Student: The target is a cupin domain-containing protein from Actinomycetota.

Target sequence: MPARNPAVLTDRERSADHSRGDPALERRRKQPTGKGPAEWFTGEVWIDPIIQGEPTAKLSIGAVHFSPGARTAWHSHEGGQTLYVTEGRGVVQSRGEDAVEIRPGDVTYTPDGEEHWHGATREHFMTHLSITEGPPHWGAHVANAQYQESHPR

Starting nanobody sequence: QVQLQESGGGLVQPGGSLRLSCAASGFTFSSYPMYWVRQAPEKGLEWVSTISSKGSITYYKDSVKGRFTVSRDNAKNTLYLQMNSLKPEDAAQYYCARTSEYWWKGDGFAYRGQGTQVTVSS

Structure prediction before any mutation:
């Protein structure tokens, strides 16, 4: 029965967890802001978790706040990564391609395994939502020289 | 409980080789990317290499590219680092590491073993 219900599942976790009672709206209060670890970020980066998916659900959403000049290390995500820019001015660059400026309302998507970095421009902060379904694979920091060369006007 | 145990360190002359191993238990090893990091005296923790959960994607710190090779055997829950052409600056305590499930938590390399010492005599 459960394995033959493809649209809702697999989804075993959902069927195992699902109550037959009334569904209820859940309001989640804002969690404390965390500092982005220096292992993965250059400069000051602050993170507000929004959805902390269970390992089986895997969806994770956070708001990531970059101070001017701050950025991620090179990385990729299993399952890809979507950014939605909410404030400020940012930069994203995939390995081997030109950097692209991103502004509020912009959406970027990097597919599973595509190595990239992103952050704020030199003179502005940037905030984006990060929407991911799998863990990151972190690489090297983005050196100042590379960052400066990538900086669009 | 997540447990990681490094081995294979030792004393080697410059230009020599070592192969580090890391035995993992207490979690589904094949579901997590794994890392090698190192720490020299009076220095912070330094990232060395990353390998994806399936082992198909690898990254290296620039100073070790071409000399070090990370690999994993998911059937044996074991992570490896082959280190060739070792230099005095590679001397450090080496750790295998895993991040927490949530990358936004402020504890970067949340899970590490006790480490294994690599010493390179000049």
């Amino acid at each position: 029965m459960p394995a033959r219900n493809p649209a809702v599942l697999t989804d075993r976790e959902r069927s195992a967890d699902h109550s037959r009672g009334d569904p209820a709206l859940e309001r989640r209060r804002k969690q404390p802001t965390g500092k982005g670890p220096a292992e993965w970020f250059t400069g000051e980066v602050w993170i507000d978790p929004i959805i902390q998916g269970e390992p089986t659900a895997k969806l994770s959403i956070g708001a990531v706040h970059f101070s001017p000049g701050a950025r991620t290390a090179w990385h990729s995500h299993e399952g890809g990564q979507t950014l939605y820019v909410t404030e400020g001015r940012g930069v994203v660059q995939s390995r081997g391609e030109d950097a692209v400026e991103i502004r509020p309302g912009d959406v970027t998507y990097t597919p599973d395994g595509e190595e990239h970095w992103h952050g704020a421009t030199r003179e502005h902060f940037m905030t984006h939502l990060s929407i991911t379904e799998g863990p990151p694979h972190w690489g090297a920091h983005v050196a100042n020289a590379q960052y400066q060369e990538s900086h669009p006007r | 409980q997540v447990q990681l145990q490094e081995s294979g360190g030792g004393l080697v002359q410059p230009g020599g080789s070592l192969r580090l191993s890391c035995a993992a238990s207490g979690f589904t090893f094949s579901s997590y990317p794994m890392y090698w990091v190192r720490q020299a005296p009076e220095k912070g923790l330094e990232w060395v290499s990353t390998i994806s959960s399936k082992g198909s994607i690898t990254y290296y710190k620039d100073s070790v590219k071409g000399r070090f090779t990370v690999s994993r055997d998911n059937a044996k829950n074991t992570l490896y680092l082959q280190m060739n052409s070792l230099k005095p600056e590679d001397a450090a305590q080496y750790y295998c590491a895993r991040t927490s499930e949530y990358w936004w938590k402020g504890d970067g390399f949340a899970y590490r073993g006790q480490g294994t010492q690599v010493t390179v005599s000049s």

Tutor: Every structure and binding outcome here comes from prediction rather than measurement.

Student: Numbering sequentially along each chain, the binder's Ser52 in CDR2 rests against target His137. How would S52N change engagement with the target?

Tutor: Predicted engagement is about the same, so the starting design remains the parent sequence. The candidate has no reliable pose, so contacts cannot explain the result.

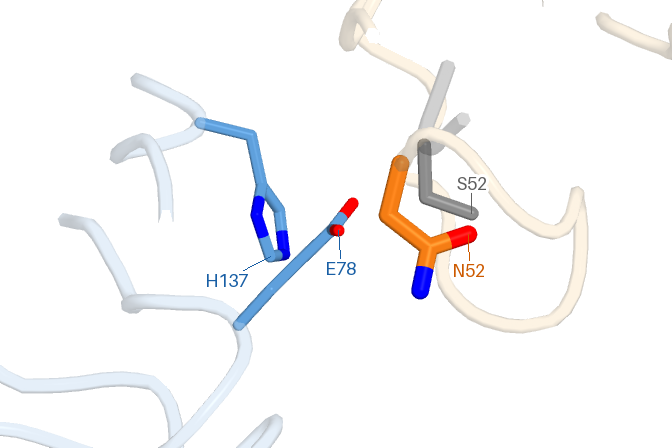
S52N beside target Glu78 and His137, with the old side chain gray, the new one orange and target residues blue. Only one of the repeated predictions is pictured each time, with dashes for its possible hydrogen bonds; the text counts only contacts that most of the models share.

Student: Tell me if S52T, at that same contact with target His137, helps or compromises binding.

Tutor: It compromises predicted binding, and serine stays. No dependable pose emerges, but threonine's extra methyl group may fit poorly beside the histidine ring.

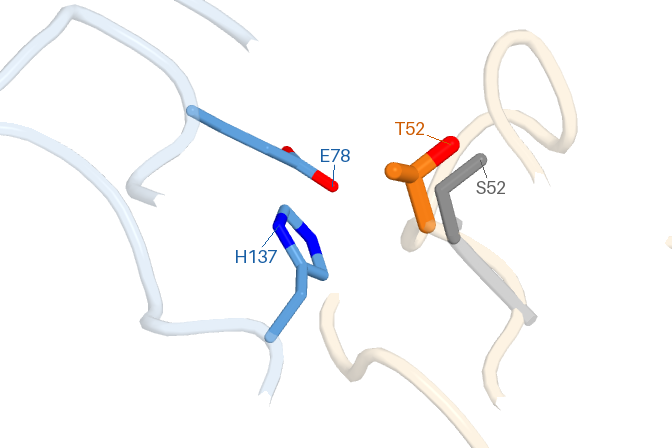
S52T with target Glu78 and His137.

Student: Gly108 in the binder's CDR3 only grazes target Pro37, Glu39 and Trp40. How do you rate G108Y?

Tutor: Harmful, the prediction suggests. The candidate cannot be placed with confidence, perhaps because a large ring has no room where glycine approaches the target.

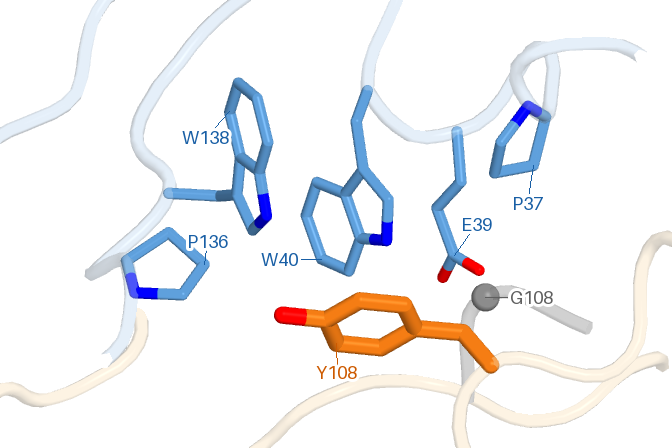
G108Y among target Pro37, Glu39, Trp40, Pro136 and Trp138.

Student: Binder Thr50 in CDR2 touches target His137 and Trp138, hydrogen-bonding to the latter's backbone. With T50K, would the complex be more or less stable?

Tutor: Less stable, as modelled, and its arrangement is uncertain. A long, charged lysine probably cannot reproduce the close hydrogen bond that threonine makes.

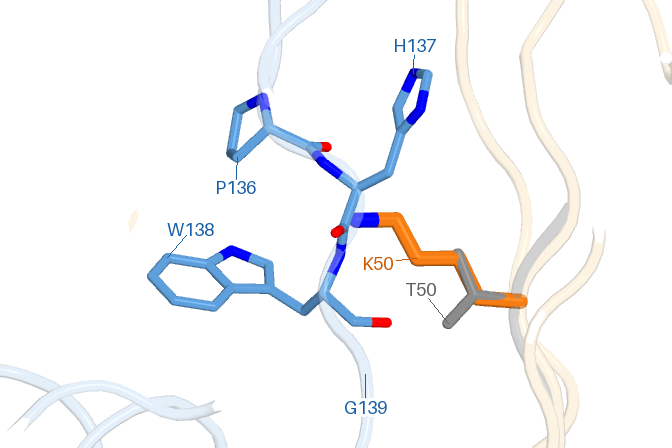
T50K laid onto the parent's pose, with target Pro136, His137, Trp138 and Gly139.

Student: Binder Ser53 in CDR2 hydrogen-bonds to target Glu78 through both backbone and side chain. How does S53G affect how well the binder sticks?

Tutor: It improves predicted binding, and this candidate becomes the parent sequence. Gly53 makes no steady target contact, and binder Tyr59 loses its packing against target Trp138 and Gly139, so the contacts don't explain the gain. Glycine may let the loop turn more comfortably.

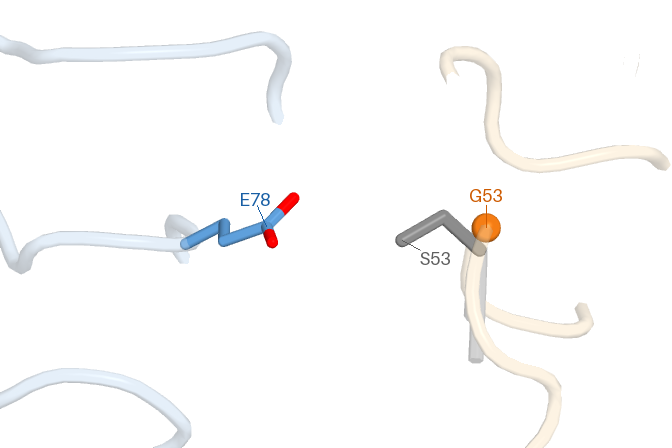
S53G beside target Glu78.

Student: In this parent, the backbone of binder Gly108 hydrogen-bonds to target Glu39. Does G108D favour binding or disfavour it?

Tutor: It strongly disfavours binding in the prediction, leaving no trustworthy pose. Aspartate could repel Glu39, though tyrosine's earlier setback suggests that simply adding a side chain here is costly.

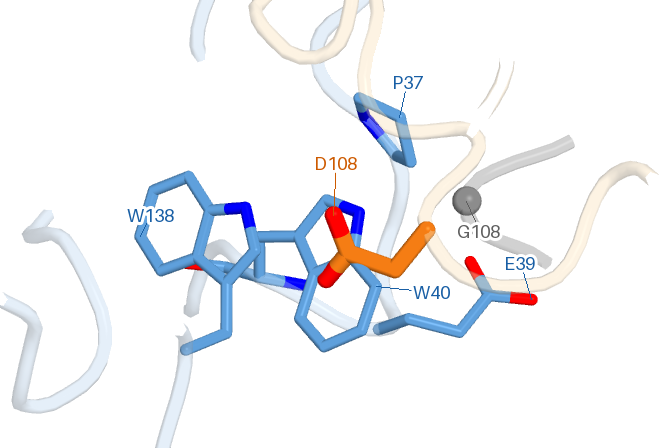
G108D laid onto the parent's pose, with target Pro37, Glu39, Trp40 and Trp138.

Student: Binder Ser52 still lies against target His137. How would S52N change engagement now that Gly53 is its neighbour?

Tutor: It weakens predicted engagement. Asn52 keeps the His137 contact, but binder Trp103 loses its packing with target Phe41 and Trp138. The larger residue may shift the binder's seating. Since this mutation is about neutral beside Ser53, its cost seems to depend on the surrounding loop.

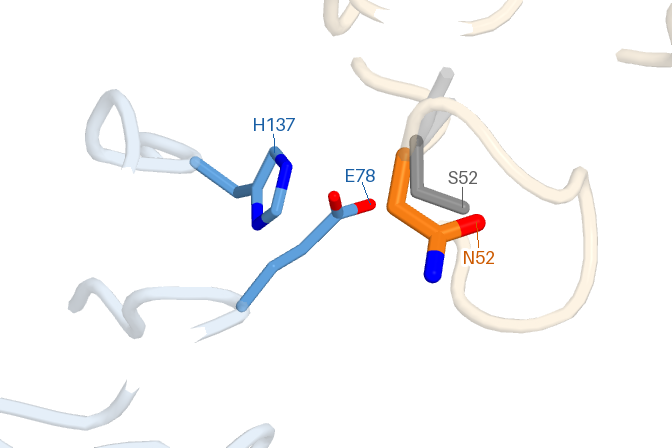
S52N near target Glu78 and His137.

Student: Asp107 in the binder's CDR3 has no lasting contact with the target. Tell me what D107Y does to binding.

Tutor: Predicted binding is severely compromised, and the candidate finds no convincing pose. Direct contacts offer no explanation; aspartate may help maintain the loop's shape.

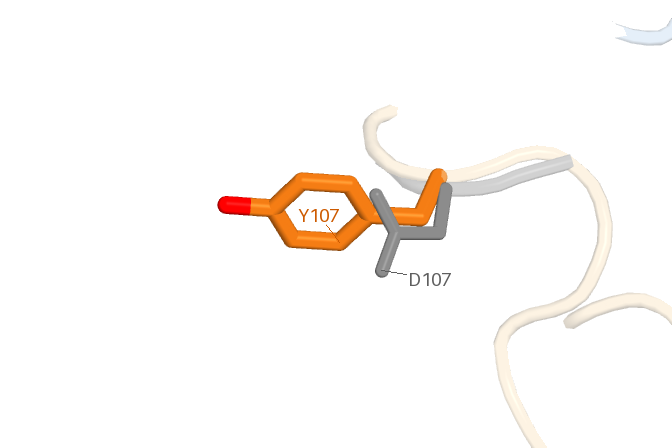
D107Y, with no target residue close enough to be drawn.

Student: Pro33 in the binder's CDR1 sits against target Pro135 and His137. Rate P33S for me.

Tutor: Most likely harmful, going by the prediction. Ser33 hydrogen-bonds to target His137 and the backbone of Pro136. Binder Ser31 and Tyr32 also gain contact with target Thr56, and binder Tyr59 regains target Trp138. These additions apparently fail to make up for proline's compact, rigid ring, so proline stays.

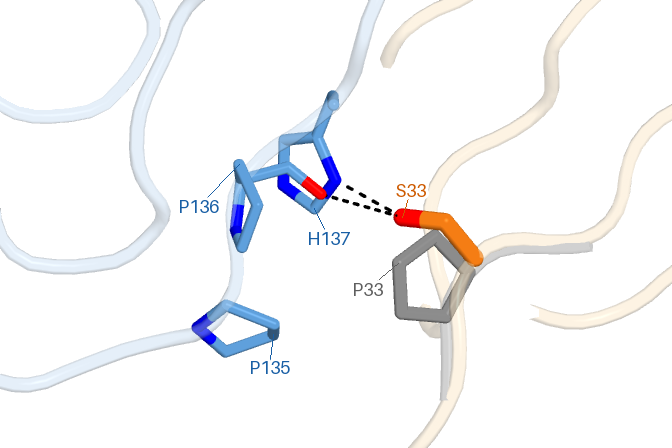
P33S with target Pro135, Pro136 and His137.

Student: If P33H replaced that same proline against target Pro135 and His137, would the complex be more or less stable?

Tutor: Far less stable, as computed. The new contacts are uncertain, but histidine gives up proline's rigidity and may also crowd this stretch of the target.

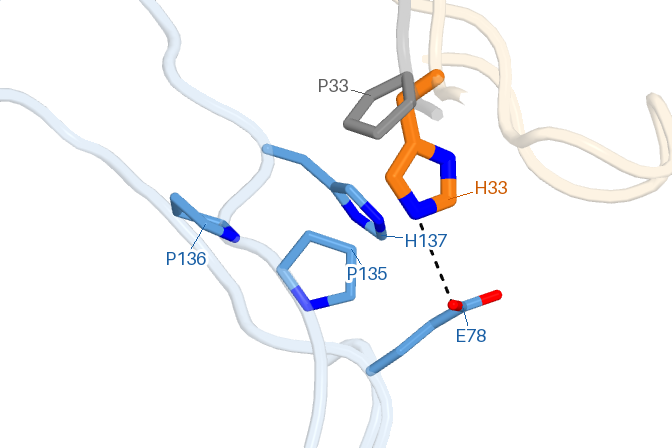
P33H with target Glu78, Pro135, Pro136 and His137.

Student: Tyr102 in the binder's CDR3 leans on target Gln52. Does Y102P make the binder stick better or worse?

Tutor: Much better, by prediction, so Y102P joins S53G in the parent sequence. Pro102 only brushes Gln52, while neighbouring Trp103 gains packing against target Trp40. Proline restricts the backbone and may hold CDR3 in a shape that presents Trp103 well.

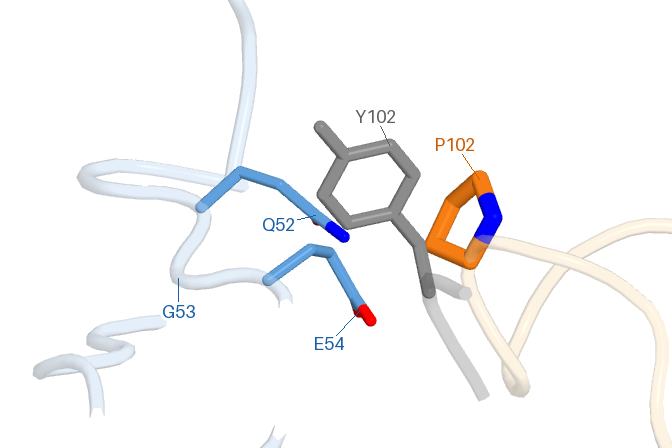
Y102P beside target Gln52, Gly53 and Glu54.

Student: Binder Tyr59 in CDR2 hydrogen-bonds to target Ser76 and lies against Glu115, His137 and Trp138. Does Y59W favour binding or disfavour it?

Tutor: It heavily disfavours modelled binding, with no clear placement on the target. Tryptophan is aromatic too, but it lacks the hydroxyl and is probably too broad for this site.

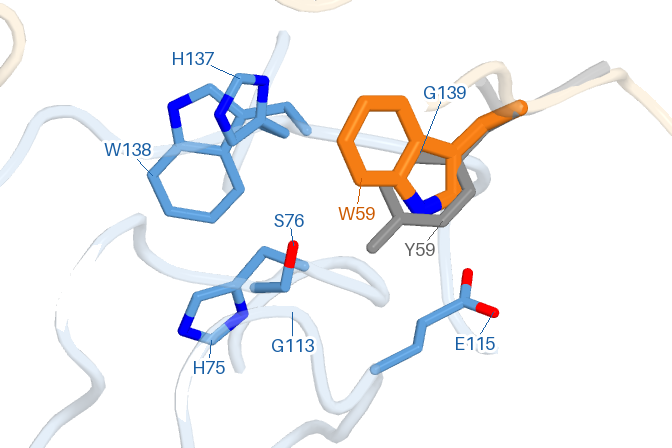
Y59W among target residues including Ser76, Glu115, His137 and Trp138.

Student: Binder Tyr35 in CDR1 presses against target Trp138 and hydrogen-bonds to its backbone. How would Y35I change engagement?

Tutor: It greatly weakens predicted engagement, and the pose is unresolved. Isoleucine is hydrophobic but shorter, and its side chain cannot hydrogen-bond, so it probably leaves that backbone without a partner.

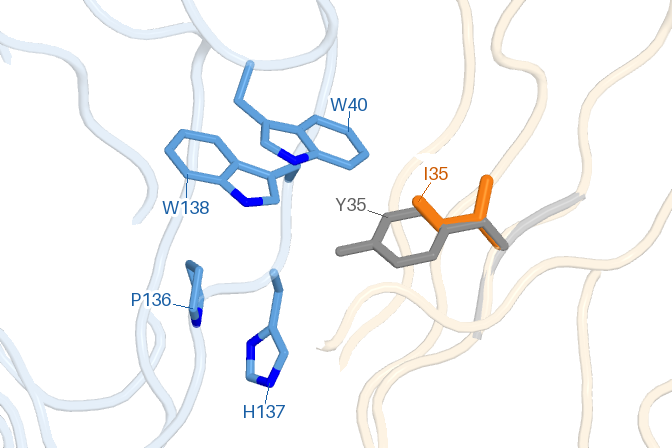
Y35I laid onto the parent's pose, with target Trp40, Pro136, His137 and Trp138.

Student: Back at binder Tyr59, which meets target Ser76, Glu115, His137 and Trp138, tell me whether Y59G helps or compromises binding.

Tutor: Computed binding is badly compromised. Gly59 holds no consistent contact with the target. Together with Y59W, this suggests that the site needs tyrosine's particular size, its hydroxyl, or both.

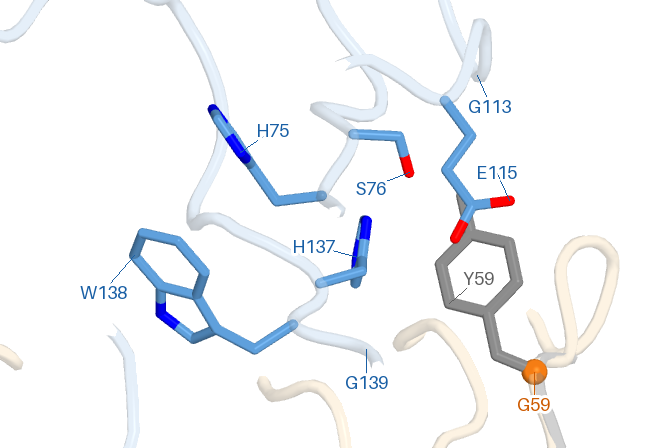
Y59G among target residues including Ser76, Glu115, His137 and Trp138.

Student: Binder Gly108 still has its backbone hydrogen bond to target Glu39. How do you rate G108H?

Tutor: Very harmful, according to the prediction, which gives no reliable pose. Tyrosine, aspartate and histidine all lose ground here, pointing to tight space or a backbone shape that suits glycine.

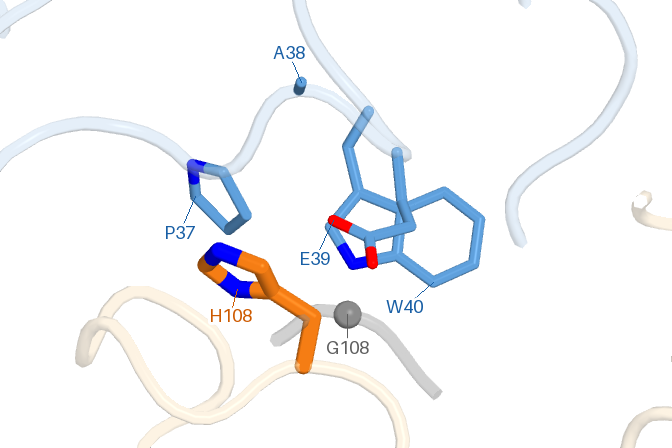
G108H with target Pro37, Ala38, Glu39 and Trp40.

Student: Y35K replaces the binder tyrosine that packs and hydrogen-bonds at target Trp138. Would the complex be more or less stable?

Tutor: Much less stable, as modelled, with the new contacts unclear. Lysine has length and a polar tip, but like isoleucine it probably cannot replace a flat ring carrying a well-placed hydroxyl.

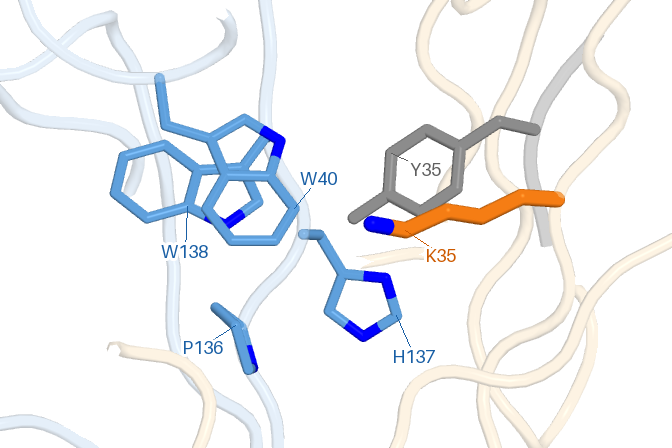
Y35K with target Trp40, Pro136, His137 and Trp138.

Student: Binder Trp103 in CDR3 nestles among target Trp40, Phe41, Pro136 and Trp138. Does W103V make the binder stick better or worse?

Tutor: Far worse, by prediction, and no credible pose appears. Valine is likely too small to span this largely aromatic patch.

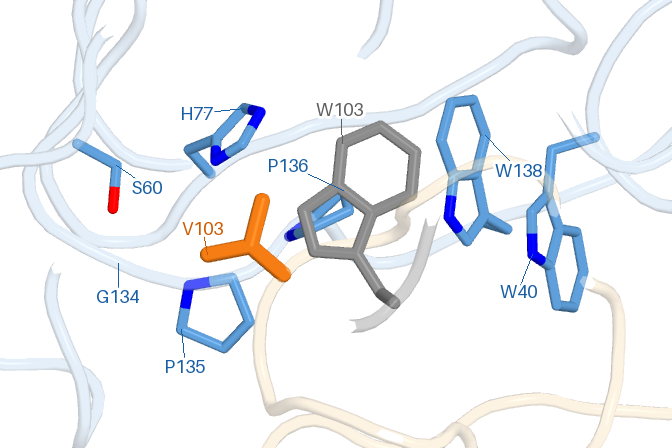
W103V laid onto the parent's pose, with target residues including Trp40, Pro136 and Trp138.

Student: Which candidate is best overall?

Tutor: The one carrying S53G and Y102P. Its predicted binding is far better than the starting design's, and its interface is modelled with moderate confidence.

Final sequence: QVQLQESGGGLVQPGGSLRLSCAASGFTFSSYPMYWVRQAPEKGLEWVSTISGKGSITYYKDSVKGRFTVSRDNAKNTLYLQMNSLKPEDAAQYYCARTSEPWWKGDGFAYRGQGTQVTVSS

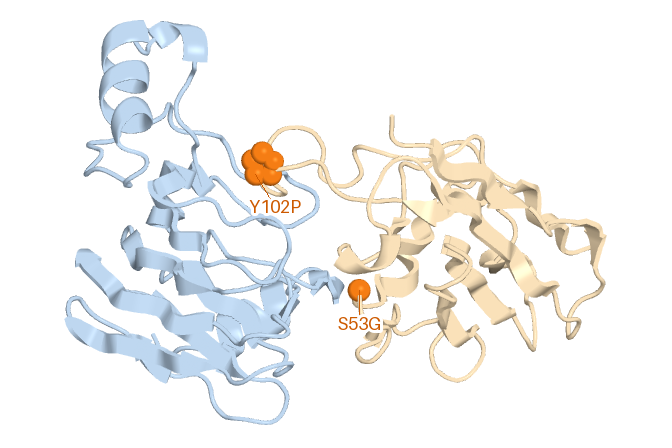
The whole final complex, with the target pale blue, the binder pale orange and the side chains that differ from the start as orange spheres.

Student: What does this target want from a binder?

Tutor: The predictions favour close packing along target Pro135 to Trp138 and around Trp40, supported by hydrogen bonds to the backbone of Trp138. On the binder, that means a large aromatic at 103, tyrosines at 35 and 59, and the compact Pro33, Thr50 and Ser52. Binder Trp47, Thr99, Trp104 and Phe109 add further packing, though no candidate tests them.

Loop shape appears to matter too: the predictions prefer glycine at binder positions 53 and 108 and proline at 102, despite their sparse contacts. They also favour Asp107 over tyrosine, even though it ends up near the like-charged target Glu39. The predictions argue against adding bulk at 33, 50, 52 or 108, swapping out the tested aromatics at 35, 59 and 103, and assuming that more hydrogen bonds will improve predicted binding.